# Fitting a nanobody to a RapH N-terminal domain-containing protein

The starting design is a nanobody set against a largely helical surface of a RapH N-terminal domain-containing protein from Bacillus altitudinis.

Target sequence: MASIPSPVVAIKINEWYKHIKRFNVKEAQKLREEVRKEINVMEEDEQAVLYFQLMEFRHQLMTDYVQPSKEPLEKSDYLKAIEGQGKKMSAIILF

Starting design: EVQLVESGGGLVQAGGSLRLSCVASGIRLHVHMMAWYRQPPGNERDWVATILLSRTFYADSVKGRFTVSRDNAKNTLYLQMNSLEPEDTATYYCWDNVNRIWGQGTLVTVSS

Computed backbone of the complex, before any changes:
Amino acid sequence: MASIPSPVVAIKINEWYKHIKRFNVKEAQKLREEVRKEINVMEEDEQAVLYFQLMEFRHQLMTDYVQPSKEPLEKSDYLKAIEGQGKKMSAIILF
Amino acid sequence: EVQLVESGGGLVQAGGSLRLSCVASGIRLHVHMMAWYRQPPGNERDWVATILLSRTFYADSVKGRFTVSRDNAKNTLYLQMNSLEPEDTATYYCWDNVNRIWGQGTLVTVSS
């Protein structure tokens, strides 16, 4: 099965970030879904995987900011998982 | 559809060992941040271990006794548990941090 070149995925992650920063929630969500599929068939590239994980976190922050009536960011399974791991993982991936 | 299926739990005496498995479908485990959690009877789920690429992280309570690993060819995540103690008794869950999904869990009971 042909793999997607990692630079192609990285460019899409850059576009995703642009929409996150502008709070273009629908466009960001579309790109998130595309990247989530592409990361599974992408060439091996550790930096691209880490960049993807960072962007997932930023996306979740945006979502919780605009829709706080859903499960709060601090209570979501994602953040609980990241907080359990994420004290160590944040030092490595996000900062 | 993404699914995680845990197995390998059972009854074991203190000091014993078990190896848990989590078989994934619909994702490539290697590129996802994956974790093991456990839920002791009557308690909240507690983080146990995380793996991302070649990086592993452990809760202090299991360091040196538990090892998380993965077999990319089988798309399977493992938790090797050694020197088990009664306080390790829990239902163990596999967690995919990207899709935010849990497996069904596998029960580990450690008797004294």

All structures and outcomes here come from a structural model, so they are plausible predictions that no experiment has checked. Numbering runs sequentially along each chain, not by an antibody scheme.

In the binder's CDR1, R28 hydrogen-bonds to target N40 and M42 and forms a salt bridge with target E44. H30 and H32 bond to target E44 and N40 respectively, while V31 rests on target I39 and V49. In CDR2, L52 meets target Q53, L53 covers target E46, V49 and L50, and R55 also lies on L50. In CDR3, V98 touches target F52 and N99 bonds to target R36.

Each trial modifies the best design so far, called the parent. Substitutions carry forward only when the variant ranks better.

## The margins of CDR2 and CDR3

Trial 1 makes F57H and R100N, and predicted binding is improved. H57 reaches target Q85 and I92, where phenylalanine had no lasting partner. Position 100 merely trades a glancing contact with target Q60 for one with D77. Either substitution could be responsible, and both are kept.

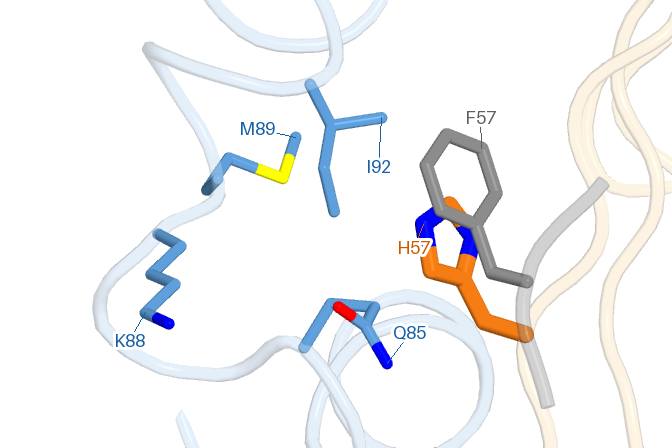
F57H beside target Q85 and I92, with the old side chain gray, the new one orange and target residues blue. Here and below, any dashes link polar atoms that lie close in one sampled model; the text counts only contacts that most of the models share.

## The target's I39 to L50 stretch and nearby helices

With R28K and R55S, trial 2 ranks worse. Lysine still holds target N40 but loses the M42 bond and E44 salt bridge, perhaps because it cannot bridge partners as arginine's branched tip does. S55 gives up target L50 and I92 for a hydrogen bond to Q85.

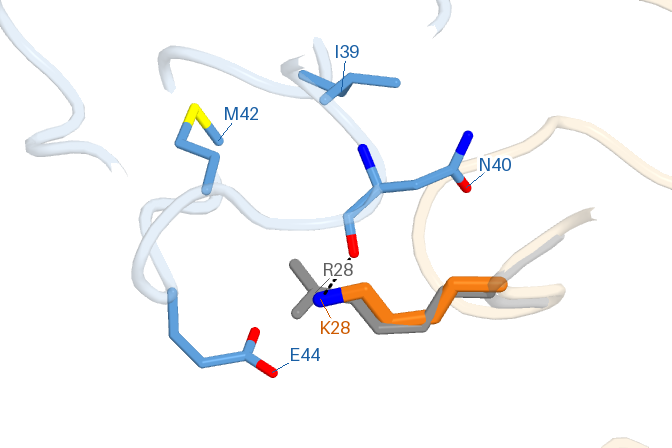
R28K with target N40, M42 and E44.

Trial 3 introduces H30Y and T50I, leaving predicted binding essentially unchanged. Y30 replaces a bond to target E44 with packing on E44 and V49 and a bond to the D45 backbone. I50 touches target L73 and A81 but loses threonine's bond to A81. The binder shifts, and gains and losses seem to cancel.

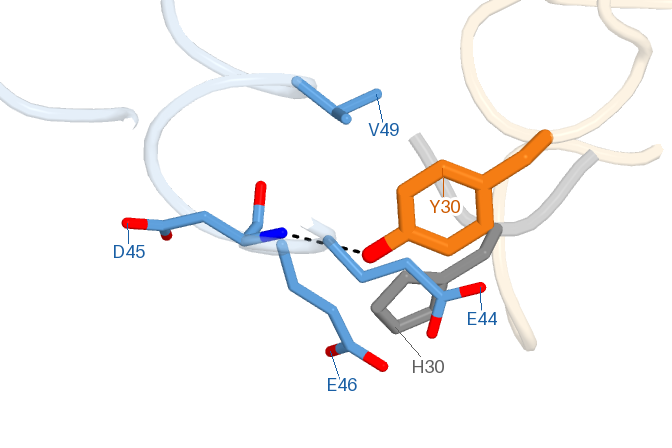
H30Y with target E44, D45 and V49.

In trial 4, R28D, W95M and N99E greatly reduce predicted binding. The variant cannot be placed reliably, so explanations rest on the parent. Aspartate would face target E44 with a like charge, and methionine removes the broad ring lying on target D77, Y78 and A81.

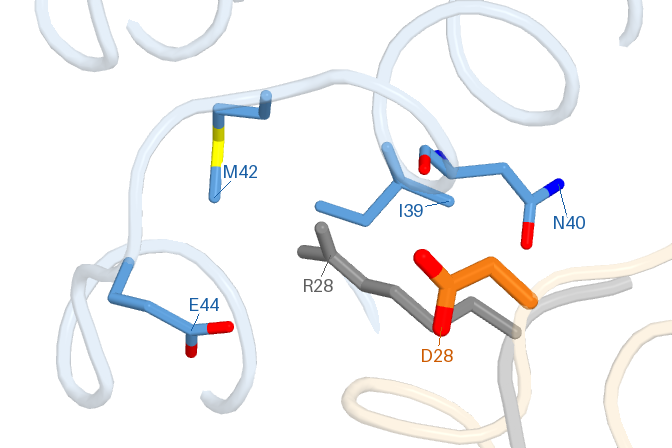
R28D laid onto the parent's pose, near target N40 and E44.

Trial 5, combining V31T, T50I and N97D, ranks worse, and its placement is uncertain. Threonine would bring a hydroxyl to the nonpolar target I39 and V49, isoleucine removes the bond to target A81, and aspartate puts a charge by target Y78. Any of these might contribute.

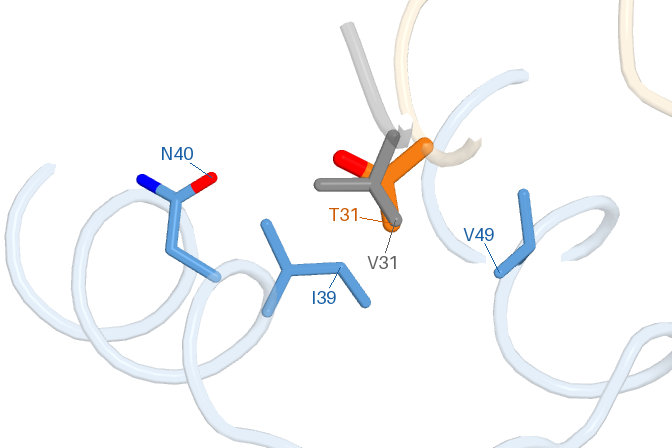
V31T with target I39, N40 and V49.

I27L and L53D, in trial 6, are expected to reduce affinity sharply. No dependable pose emerges. I27 only grazed target N40, so the likelier cause is aspartate, which removes hydrophobic cover from target V49 and L50 and sits near the acidic E46.

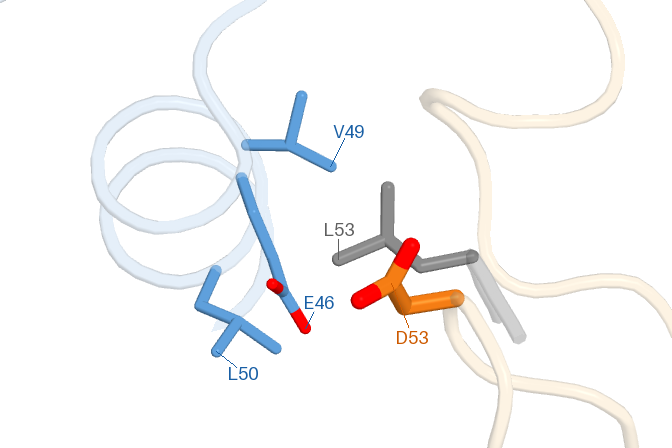
L53D with target E46, V49 and L50.

Trial 7 brings L53G, R55K and N100S and ranks far worse, again without a clear binding position. Glycine would leave the same patch uncovered, and lysine may not reproduce arginine's contacts with target L50 and I92. N100 had little contact to lose.

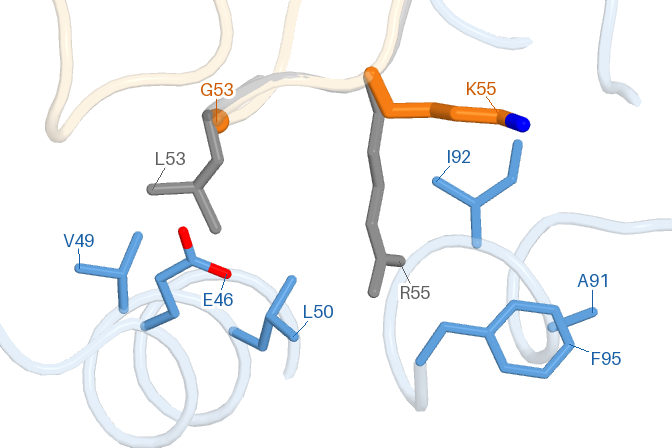
R55K and L53G laid onto the parent's pose, near target E46, V49, L50 and I92.

Trial 8 makes I27Q and V31N, and the modelled interface improves. Q27 turns a faint contact with target N40 into a hydrogen bond. N31 stays against target V49 and bonds to the backbone of I39 and M42, a role that suits an amide. The binder shifts: R28 loses its bonds and salt bridge, while H30 reaches target N40 and M42. This becomes the parent.

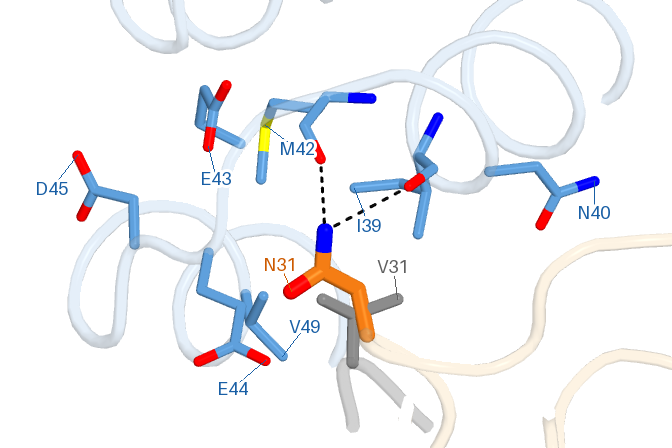
V31N with target I39, M42 and V49.

## The surface around target Q53, Y78 and Q85

Predicted binding is reduced by trial 9's substitutions.

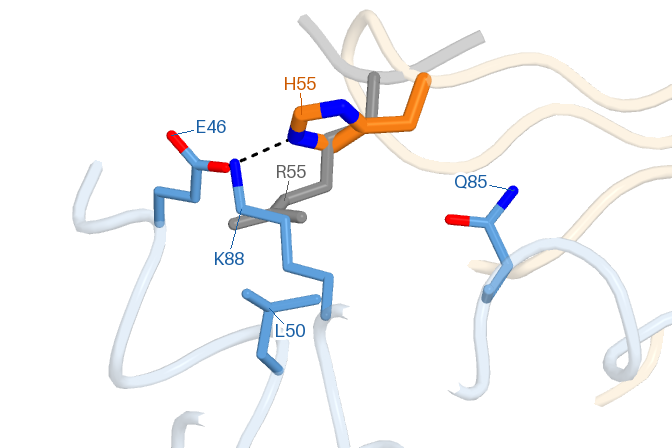
R55H with target E46 and K88.

Trial 10 pairs M33I with N99V and ranks worse. Position 99 only brushes target R36 before and after, whereas I33 again keeps target Q53 and loses I82 and Q85. Methionine's longer reach probably matters in this pose.

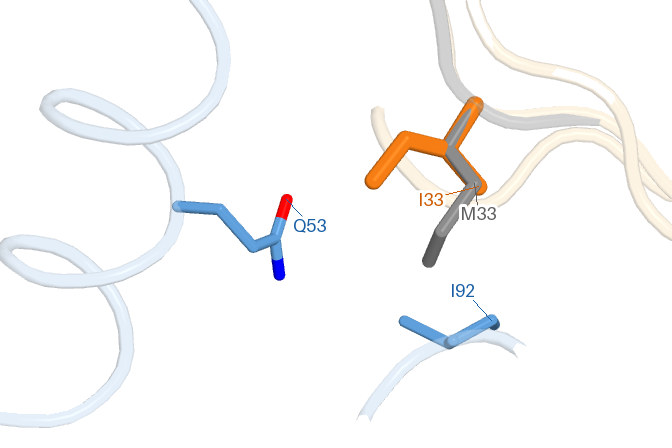
M33I near target Q53 and I92, with the parent laid onto the new pose.

With Q27I, M33L and R55D in trial 11, predicted binding is greatly reduced. The new contacts are uncertain, but isoleucine cannot make glutamine's bond to target N40, and leucine is shorter than methionine. Aspartate would also turn the salt bridge with target E46 into repulsion.

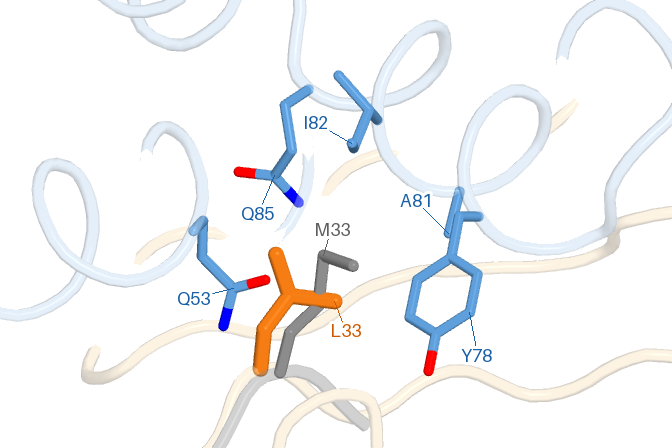
M33L with target Q53, I82 and Q85.

Trial 12 makes W95G and N99Q, and the modelled interface deteriorates. Glycine abandons target Y78 and A81, while Q99 settles more closely on target R36. As the binder shifts, R28 takes over from Q27 and H30 at target N40 and M42. These gains apparently cannot replace the tryptophan ring.

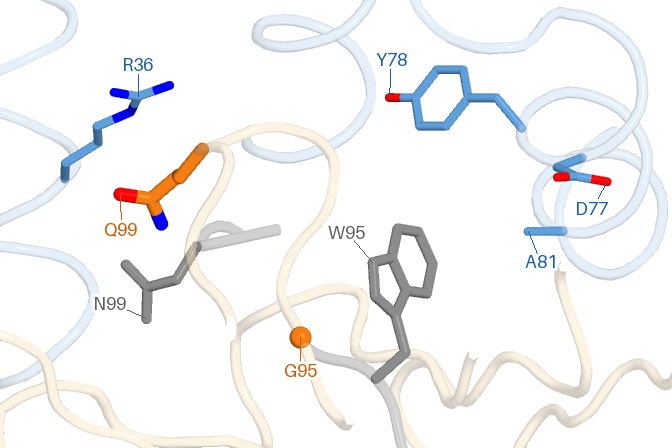
W95G and N99Q with target R36, Y78 and A81.

## CDR2 against target E46 and V49

R28T and L53M leave predicted binding about the same in trial 13. Methionine covers target E44, E46 and V49 as leucine did. R28 hardly reaches target N40 in this parent, which may explain why threonine is tolerated. Neither substitution is kept.

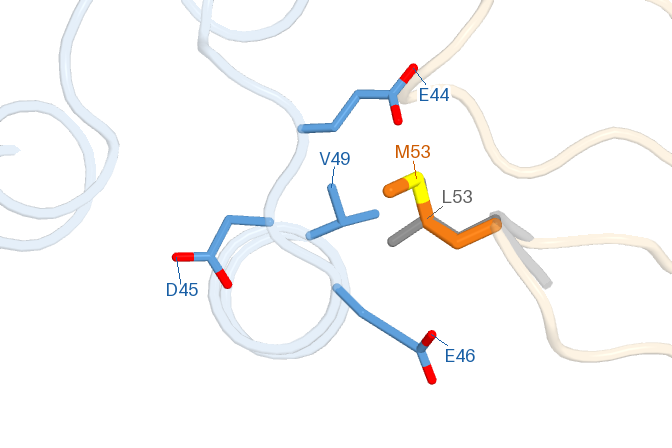
L53M with target E44, E46 and V49.

Trial 14, with T50K and L53K, ranks far worse and yields no trustworthy pose. Lysine might seem suited to target E44 and E46, but L53 also covers the nonpolar V49, and T50 lies against target Q85. Burying long, charged side chains here is plausibly costly.

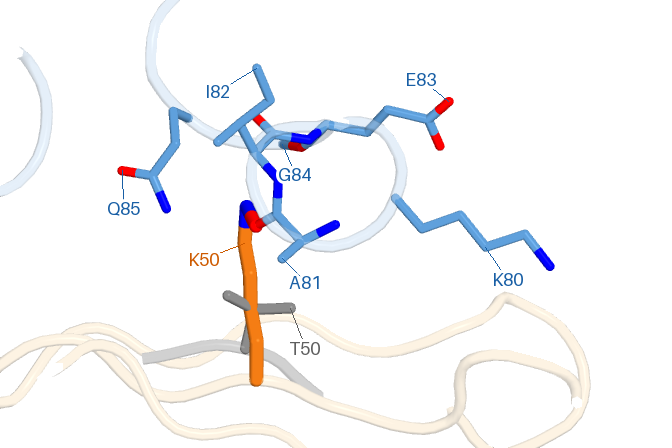
T50K with target A81, G84 and Q85.

In trial 15, L52I, L53I and R55K are expected to reduce affinity. I52 loses target Q85, I53 loses target V49, and K55 keeps the salt bridge to target E46 but leaves K88. Side-chain shape seems to matter even when chemistry is conserved.

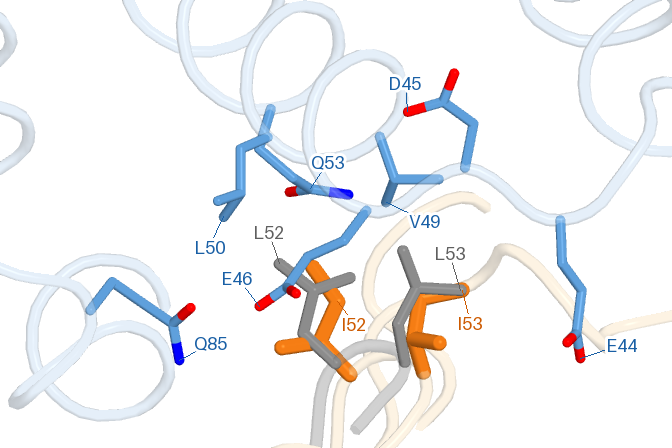
L53I and L52I with target E46, V49, L50 and Q85.

Trial 16 introduces L52R and W95F, and predicted binding falls steeply. With no reliable placement, the cause is unclear. Arginine would put a charge where leucine met target V49, L50 and Q85, and phenylalanine offers target Y78 and A81 a smaller ring.

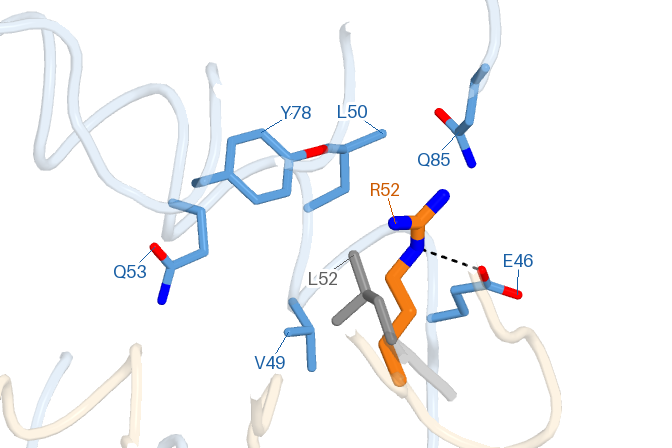
L52R with target V49, L50 and Q85.

## CDR1 between target I39 and F52

H30Y, N31F and H57S, in trial 17, are expected to enhance affinity. F31 exchanges asparagine's hydrogen bonds for packing across target I39, N40, V49 and F52, and its backbone bonds to target Q53. Y30 moves from target N40 and M42 to E44, D45 and V49. S57 retains target G84 and bonds to Q85, while R28 regains target N40 and M42.

All three carry forward. Since H30Y also appeared in variants that did not improve, any benefit from it may depend on its neighbours.

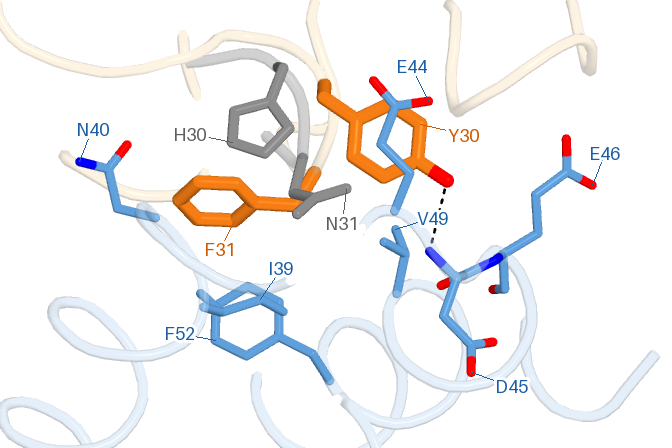
N31F and H30Y with target I39, E44, V49 and F52.

Trial 18 makes R28I, Y30H and F31I, and the modelled interface deteriorates markedly. Positions 28 and 30 disengage, losing their hydrogen bonds and the salt bridge to target E44. I31 retains target I39, V49 and Q53 but not N40 or F52. This broad retreat of CDR1 probably explains the drop.

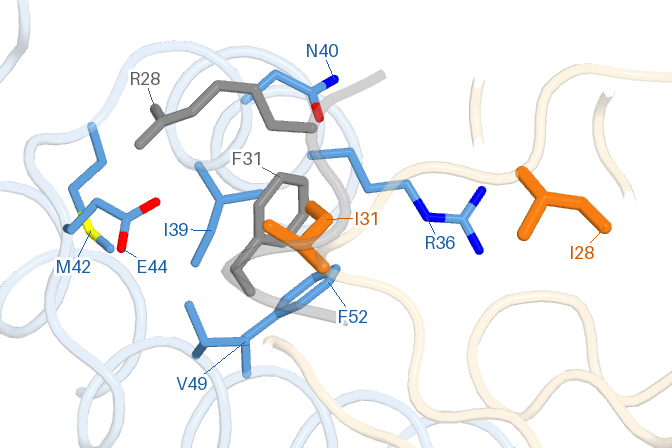
F31I and R28I with target I39, N40, E44 and F52.

## CDR2 between target E46 and I92

Trial 19 combines S54R, R55H and S57E and ranks better. R54 forms a salt bridge with target E46, where serine had no stable contact. H55 moves from target F95 to M89 and I92. E57 leaves target G84 and Q85 to lie against K88, whose opposite charge may help. All three are kept, though their separate shares are unknown.

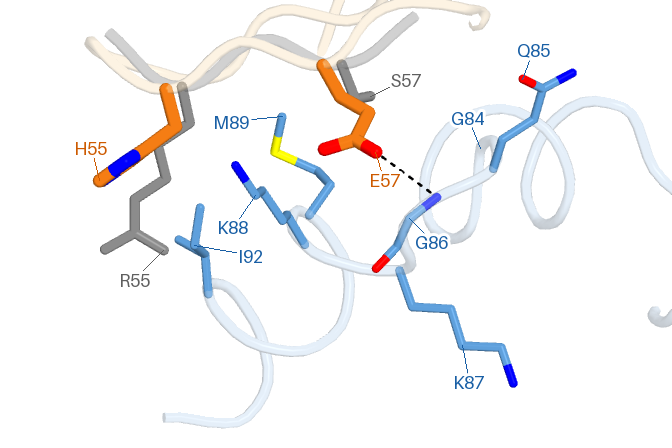
R55H and S57E with target K88, M89 and I92.

## The whole interface

The design from trial 19 is the best overall. It ranks far better than the start, and its predicted interface is moderately confident.

Final design: EVQLVESGGGLVQAGGSLRLSCVASGQRLYFHMMAWYRQPPGNERDWVATILLRHTEYADSVKGRFTVSRDNAKNTLYLQMNSLEPEDTATYYCWDNVNNIWGQGTLVTVSS

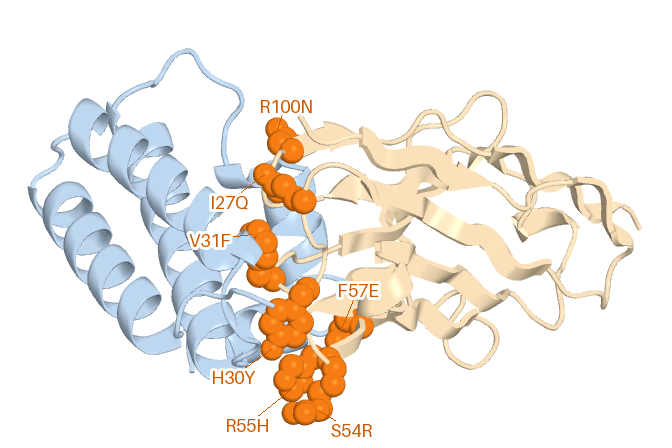
The final complex, with the target pale blue, the binder pale orange and side chains that differ from the start as orange spheres.

In CDR1, the predictions favor aromatic packing beside a polar anchor. F31 covers target I39, V49 and F52, Y30 lies along target E44 and V49, and R28 ties down target N40, M42 and E44 when the pose lets it reach.

In CDR2, they favor leucine at 52 and leucine or methionine at 53, the position covering target V49. Charges fit nearby, with R54 at target E46 and E57 at target K88, alongside H55 on target M89 and I92. Toward the target helix bearing Y78 and A81, the preferred set is a small polar T50, a flexible M33 and a large aromatic W95.

The changes to avoid are charge at 50, 52 or 53, glycine at 53, isoleucine at 33, a smaller residue at 95, and acidic side chains facing target E44 or E46. Each was tried alongside other substitutions, so these preferences are inferred from combinations.